# Nanobody Design Against a Response Regulatory Domain

The target was a response regulatory domain-containing protein from an Acidobacteriota bacterium.

Target sequence: MPRVLIVDDQKFVRDALRDLLAAKEPYWELSEAANGHEAVDLVRRTTPEVVVLDIVMDGMGGVAAAYEIQAIAPETKIVFISTHYTVGEASIITHLVGTGAFVQKADTARLLIPTIKRLLEEAGQPA

Starting nanobody, numbered sequentially along the chain, as is the target: QVQLVESGGGLVQPGRSLRLSCAASGYAARLLDMAWYRQAPGKQRELVASISVRGSTNYADSVKGRFTISRDNGKNTVYLQMNSLKPEDTAVYYCNVGGLPYWGQGTQVTVSS

The two are predicted to dock like this:
């Protein structure tokens, strides 16, 4: 059973992503965090297979959270989400963190689940 | 590669002001938290100020009301305005990508009569 952590400081976004994933992948175990610190704490306790992580959050931002997540749970896969980013920005962030797939928030209905499944298959996890 | 270059340090008298700049090459400034740290001789590096992606700021108690962090995402630059400088502010000031081990080379600030 893949465990997927959804991290965004906006409840509306978390609800929409949870509803999308639960409707299309009812056997995935979903959890949520409202900020970077909460996300890191949950990863330390539960080591989810995938974290869907908003870049733009107040307090601890998504890039800092991903960096810490990779240090404590290096097998956990990161999918960054953001309203907008360039290829250059994605490349820089991947360099800083050492990993990460990217999905624009506007594309999550189309691309999020296929992206998560690809990352799970690369890790040898059941999709 | 991410490169951070600090500037604006110098020797100033107590009560004066300085503005530090951190120019970033190849970093996605609008998507990153940024911070200023300082290290005085014989002391540990300490957080001075931070600014989040959304623009929220945080300050060390010793500088509140005197220092202001700001950013210009269009120029990939972060600033530290330092007013009412004291001898205790003497240190090398470092720019940092918040929460990550990416540092500039530092700029010296010396406050002395």

All structures and binding outcomes here were computed by a model, and none was measured.

## Contacts across the CDR loops

Versus the starting nanobody, which served as the first template, R54K with G98L was predicted to bind about equally well. In CDR2, the binder's Arg54 had formed a salt bridge with target Asp9, hydrogen-bonded to the Val56 backbone and lain along Val56, Met57 and Asp58. Lysine, also long and positive, kept everything except the hydrogen bond. In CDR3, Leu98 only grazed target Ala64, as glycine had. Neither substitution was kept.

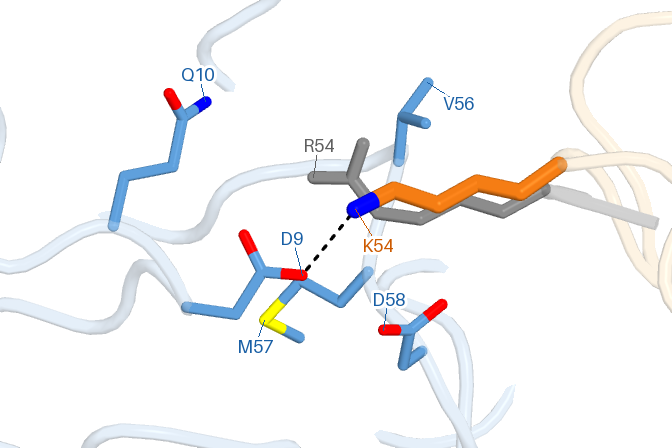
R54K beside target Asp9 and Val56 to Asp58, with the old side chain gray, the new one orange and target residues blue. These views use one predicted model apiece and draw its polar contacts as dashes; a bond that most other predictions lack is treated as absent in the text.

R54H with Y102V gave a far worse predicted binder than the template. The model could not place it reliably, so only the old contacts offered clues. Histidine is shorter, more rigid and mostly uncharged, and may have fitted poorly where arginine had stretched along the target loop. In CDR3, valine lacked the hydroxyl with which Tyr102 had bonded to the backbone of target Leu96. The pair was dropped without revealing which substitution mattered.

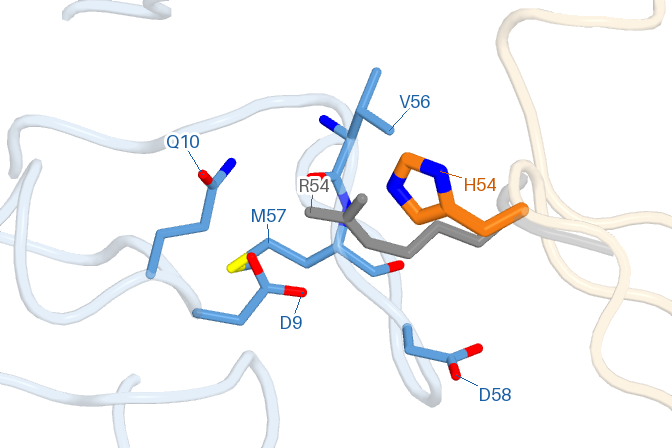
R54H laid onto the earlier pose, near target Asp9, Gln10 and Val56 to Asp58.

The modeling suggested that L31Y with V53N loosened binding relative to the template, and no dependable pose emerged. The binder's Leu31, in CDR1, had nestled against target Ile55, Glu89 and Ile93, while Val53, in CDR2, had rested on target Val56. Tyrosine may have been too bulky for the first site, or asparagine too polar for the second. The template stayed as it was.

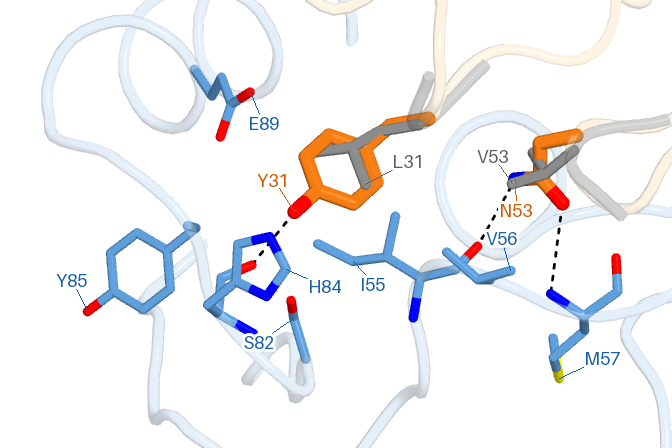
L31Y and V53N, with target residues including Ile55, Val56, Tyr85 and Glu89.

When P101F and Y102E were applied to the template, binding was expected to weaken greatly, and the binder's placement became uncertain. In CDR3, Pro101 had leaned on target Tyr67, and Tyr102 had covered target Leu96. Phenylalanine removed proline's constraint on the backbone, while glutamate brought a charge toward a hydrophobic surface. Either could have been costly, and both were discarded.

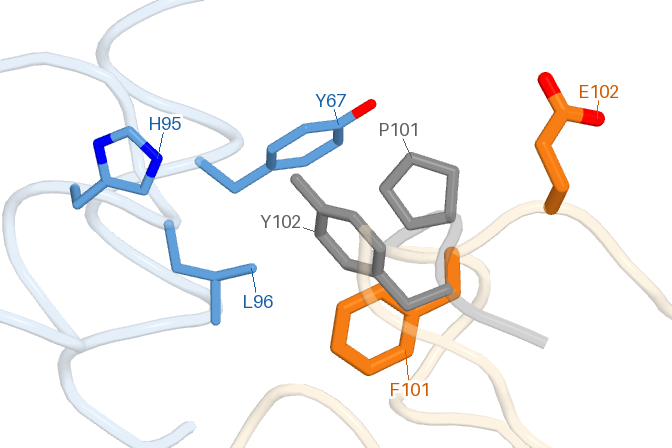
P101F and Y102E, with target Tyr67, His95 and Leu96.

## CDR1 and neighboring CDR2 positions

Judged against the template, G26T conferred improved predicted binding. Gly26, at the start of CDR1, had scarcely reached target Ile92, whereas threonine packed against it. A small branched side chain probably covered hydrophobic surface that glycine had left open. This design became the template.

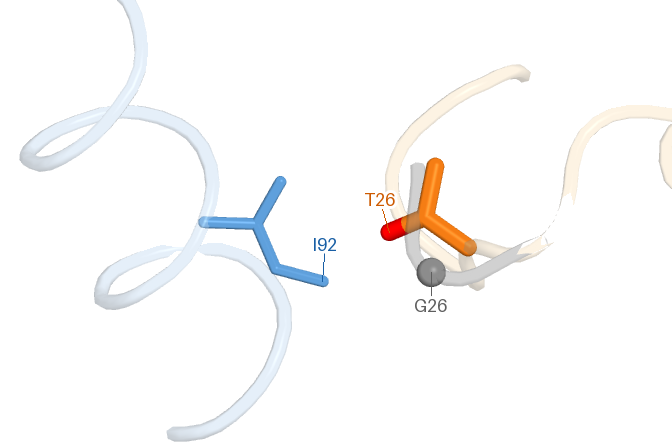
G26T beside target Ile92.

Versus this new template, T26I with R30H was predicted to bind worse. Isoleucine met target Ile92 just as threonine had. The clearer change lay further along CDR1, where Arg30 had made a salt bridge with target Glu89 and a hydrogen bond to the His84 backbone. Histidine still touched and hydrogen-bonded to Glu89, but lost the ion pair and the link to His84. That was the likelier cause, although the substitutions were not separated. Thr26 and Arg30 remained.

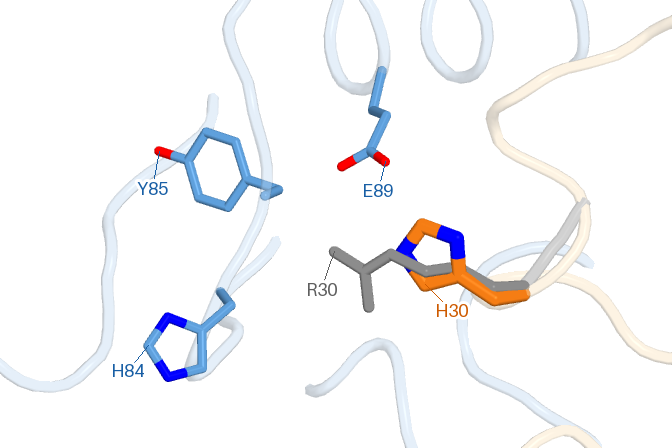
R30H, with target His84, Tyr85 and Glu89.

D33I with R54K made a worse predicted binder than the template and was not kept. The binder's Asp33, in CDR1, had hydrogen-bonded to the backbone of target Gly61, and isoleucine traded that bond for nonpolar contact with Met60. Lys54 again held the Asp9 salt bridge but missed the Val56 backbone. Since R54K had appeared harmless alongside G98L, suspicion fell on position 33, where an exposed target backbone may have needed a polar partner.

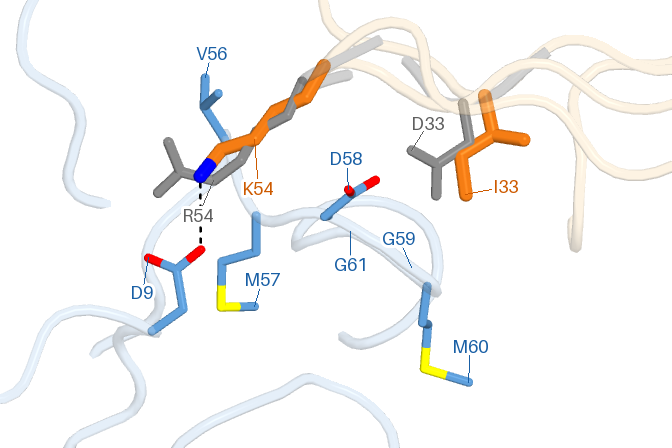
R54K and D33I, with target Asp9 and the loop from Val56 to Gly61.

The calculations suggested that L32Y, versus the template, loosened binding severely, leaving no trustworthy pose. Leu32 of CDR1 had sat against Val63 and Leu96, which belong to target helices. A long, rigid ring with a hydroxyl at its tip probably could not fit the nonpolar space that leucine had filled. Leucine was retained.

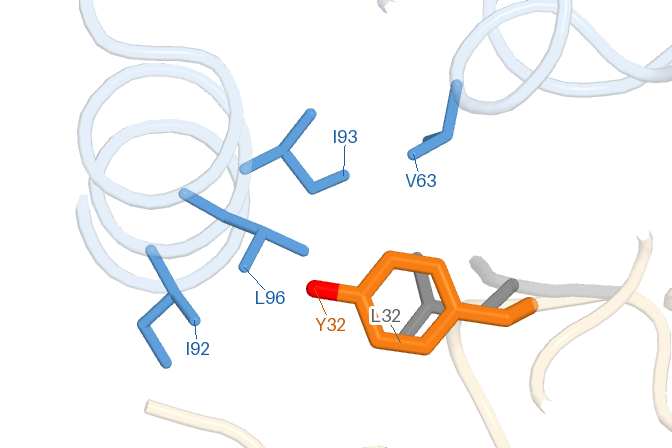
L32Y, with target Val63, Ile92, Ile93 and Leu96.

When L32K and S52H were applied to the template, a large drop in binding was expected, again without a reliable structure. Lysine would have placed a charge against target Val63 and Leu96. In CDR2, histidine replaced the small Ser52, which had hydrogen-bonded to target Asp58, and may have crowded that loop. Blame could not be divided, and neither substitution went forward.

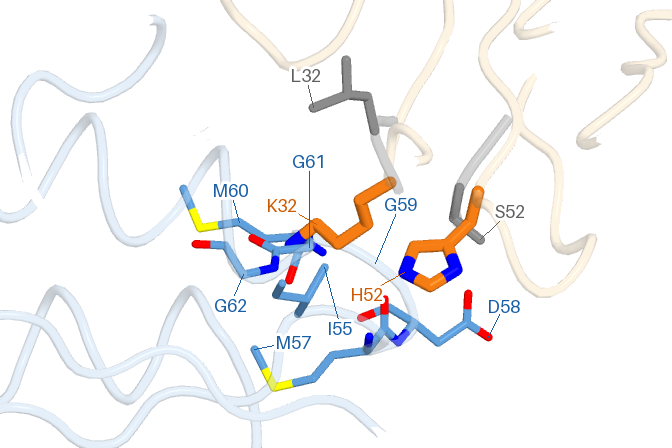
L32K and S52H laid onto the earlier pose, with target Ile55 and Met57 to Gly62.

Judged against the template, R30L conferred greatly diminished predicted binding and was set aside. The model found no convincing arrangement for the complex. Leucine could neither pair with the charge of target Glu89 nor donate a side-chain hydrogen bond to the His84 backbone. This lone substitution supported the inference that the binder's Arg30 was a polar anchor.

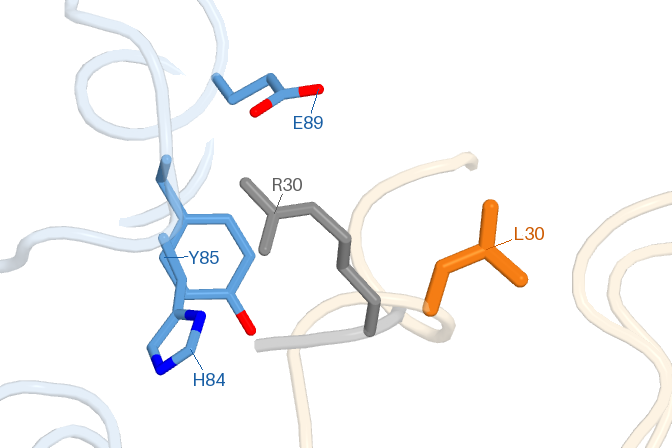
R30L, with target His84, Tyr85 and Glu89.

## The CDR2 tip and the Glu89 site

Versus the template, R54Y was predicted to bind far worse. Tyrosine lay against target Val56 and His84, giving up arginine's contacts with Asp9, Met57 and Asp58, and the whole binder shifted. Its Leu31 gained contacts with target Tyr85 and Ile92, including a backbone hydrogen bond to Tyr85. However, its Val2 left target Leu96, and its Ala28 left Glu89 and Ile92. The ring seemed to be accommodated only by disturbing the wider interface, and the design was dropped.

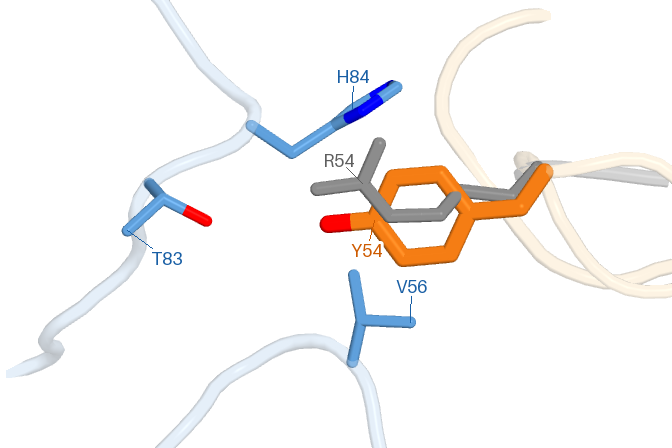
R54Y, with the old binder laid onto the new pose, near target Val56, Thr83 and His84.

R54G with Y102V gave a better predicted binder than the template. Glycine gave up the Asp9 salt bridge, but its backbone hydrogen-bonded directly to that of target Met57. Nearby, the binder's Gly55 gained a backbone hydrogen bond to target Asp58, and Ser52 settled against Asp58 and Gly59, although Ser56 lost its side-chain bond to Asp58. In CDR3, Val102 lost tyrosine's hydrogen bond and only brushed target Leu96, while Leu100 drew away from Ala64.

Glycine's small size and flexibility probably let CDR2 lie closer to the target loop, which rings at position 54 may have prevented. Neither substitution was tested alone, but the result showed that the Asp9 salt bridge and Tyr102 were dispensable in this setting. Both substitutions entered the template.

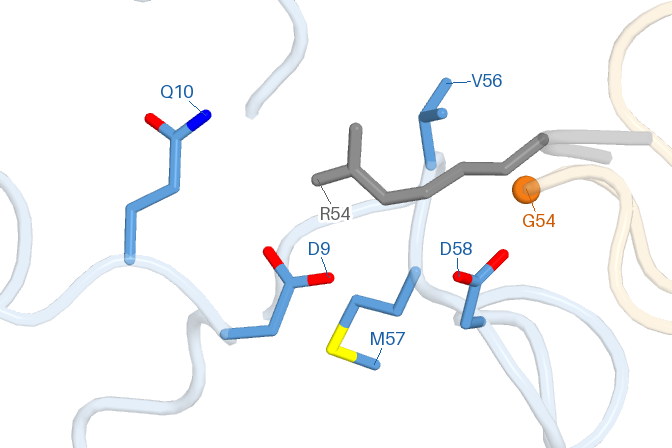
R54G, with target Asp9, Gln10 and Val56 to Asp58.

The modeling suggested that R30L, now made in the updated template, loosened binding drastically. Once more the binder lacked a credible pose. The rearranged CDR2 apparently could not make up for losing arginine's bonds to target Glu89 and His84, so Arg30 stayed.

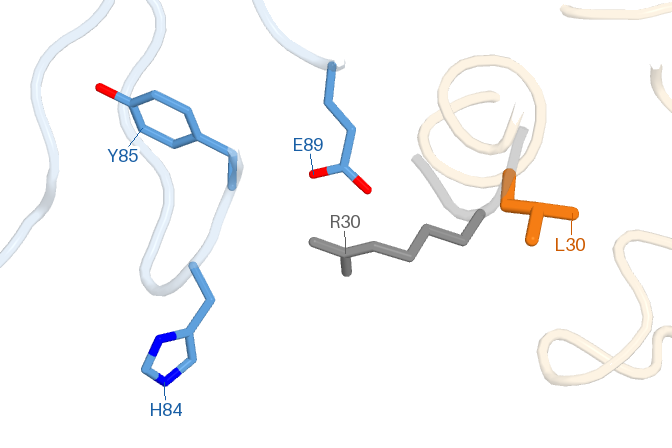
R30L laid onto the earlier pose, with target His84, Tyr85 and Glu89.

## The target helices and the Asp58 loop

When P101L was applied to the template, binding was expected to weaken sharply. Although larger than proline, leucine made only glancing contact with target Tyr67. Across the interface, the binder's Gly55 and Ser56 also lost backbone hydrogen bonds to target Asp58. Proline may have held CDR3 in a shape that seated the whole binder, and it was retained.

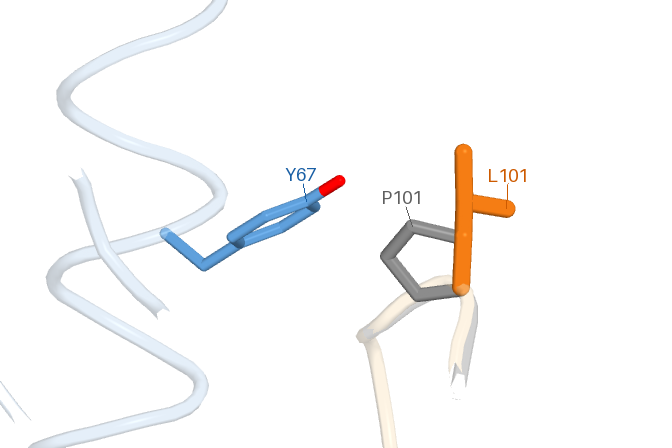
P101L beside target Tyr67.

Judged against the template, L100D conferred much poorer predicted binding, with no well-defined pose. Leu100 of CDR3 had packed among target Val63, Tyr67 and Leu96. Aspartate would have shed favorable water contacts there without finding a positive partner, a likely reason for the loss. The substitution was discarded.

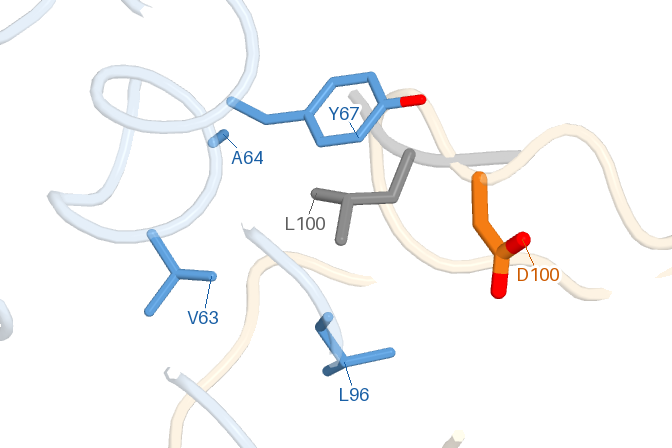
L100D laid onto the earlier pose, with target Val63, Ala64, Tyr67 and Leu96.

Versus the template, Y27M with L32V was predicted to bind far worse and was not adopted. In CDR1, Met27 barely reached target Glu89, like the tyrosine before it. The shorter Val32 kept contact with target Val63 but lost Leu96. Elsewhere, the binder's Leu100 regained target Ala64, and Ser56 lost its backbone bond to Asp58. Together with the earlier position 32 designs, this suggested that leucine's size mattered as well as its hydrophobicity, though an effect of Y27M on loop shape could not be excluded.

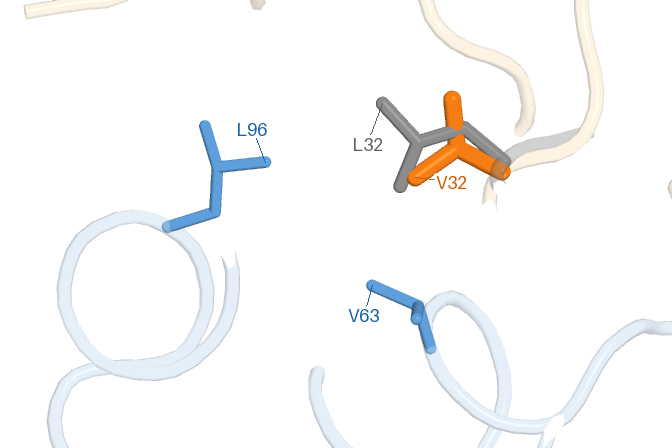
L32V, with target Val63 and Leu96.

S56R produced a far worse predicted binder than the template, and its position on the target was unresolved. The binder's Ser56 had fitted against target Asp58, bonding to it through the backbone while also hydrogen-bonding to the Gly59 backbone. Arginine might seem a natural partner for aspartate, but it was probably too large for this close-fitting turn. Serine stayed.

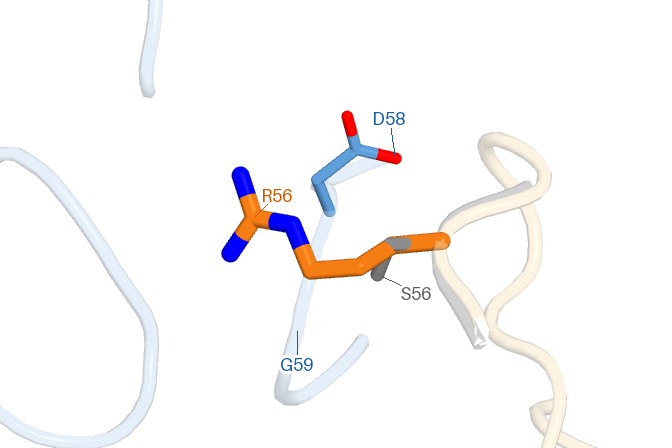
S56R laid onto the earlier pose, with target Asp58 and Gly59.

The modeled complex suggested that P101G, versus the template, loosened binding, though less than P101L had. Glycine hardly touched target Tyr67, and the binder's Gly54 and Gly55 lost their backbone bonds to target Met57 and Asp58. Both a larger and a smaller residue had thus disturbed CDR2 from a distance, consistent with a shaping role for proline. The template was unchanged.

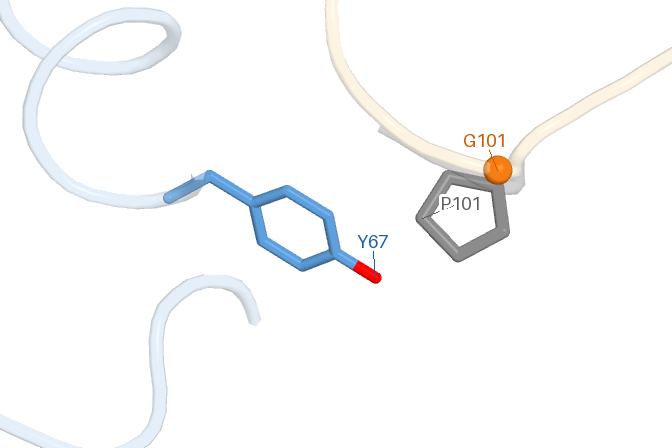
P101G beside target Tyr67.

## The interface as a whole

The best design carried G26T, R54G and Y102V. It was predicted to bind far better than the starting nanobody, and its interface was modeled with confidence.

Final sequence: QVQLVESGGGLVQPGRSLRLSCAASTYAARLLDMAWYRQAPGKQRELVASISVGGSTNYADSVKGRFTISRDNGKNTVYLQMNSLKPEDTAVYYCNVGGLPVWGQGTQVTVSS

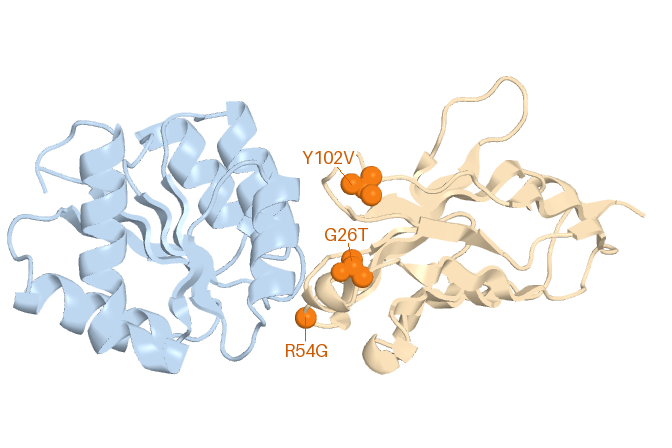
The whole final complex, with the target pale blue, the binder pale orange and side chains that differ from the start as orange spheres.

On the target's helices, the predictions favored closely fitted, mostly nonpolar side chains. The binder's Leu32 and Leu100 covered target Val63 and Leu96, Leu31 met Ile55 and Ile93, Pro101 rested on Tyr67, and Thr26 reached Ile92. The clearest polar requirement was the binder's Arg30, whose length and positive charge suited target Glu89 and the His84 backbone.

Along the target loop from Val56 to Gly61, the predictions favored small CDR2 residues and hydrogen bonds involving the backbone. The binder's Ser52, Gly54, Gly55 and Ser56 supplied these, flanked by Val53 on target Val56 and Asp33 at Gly61. Some of these preferences, including Gly54, rested on paired substitutions and were less certain.

The predictions argued against rings at binder positions 32 and 54, bulk at 56, charge on the hydrophobic helical surface, and replacement of Arg30 or Pro101.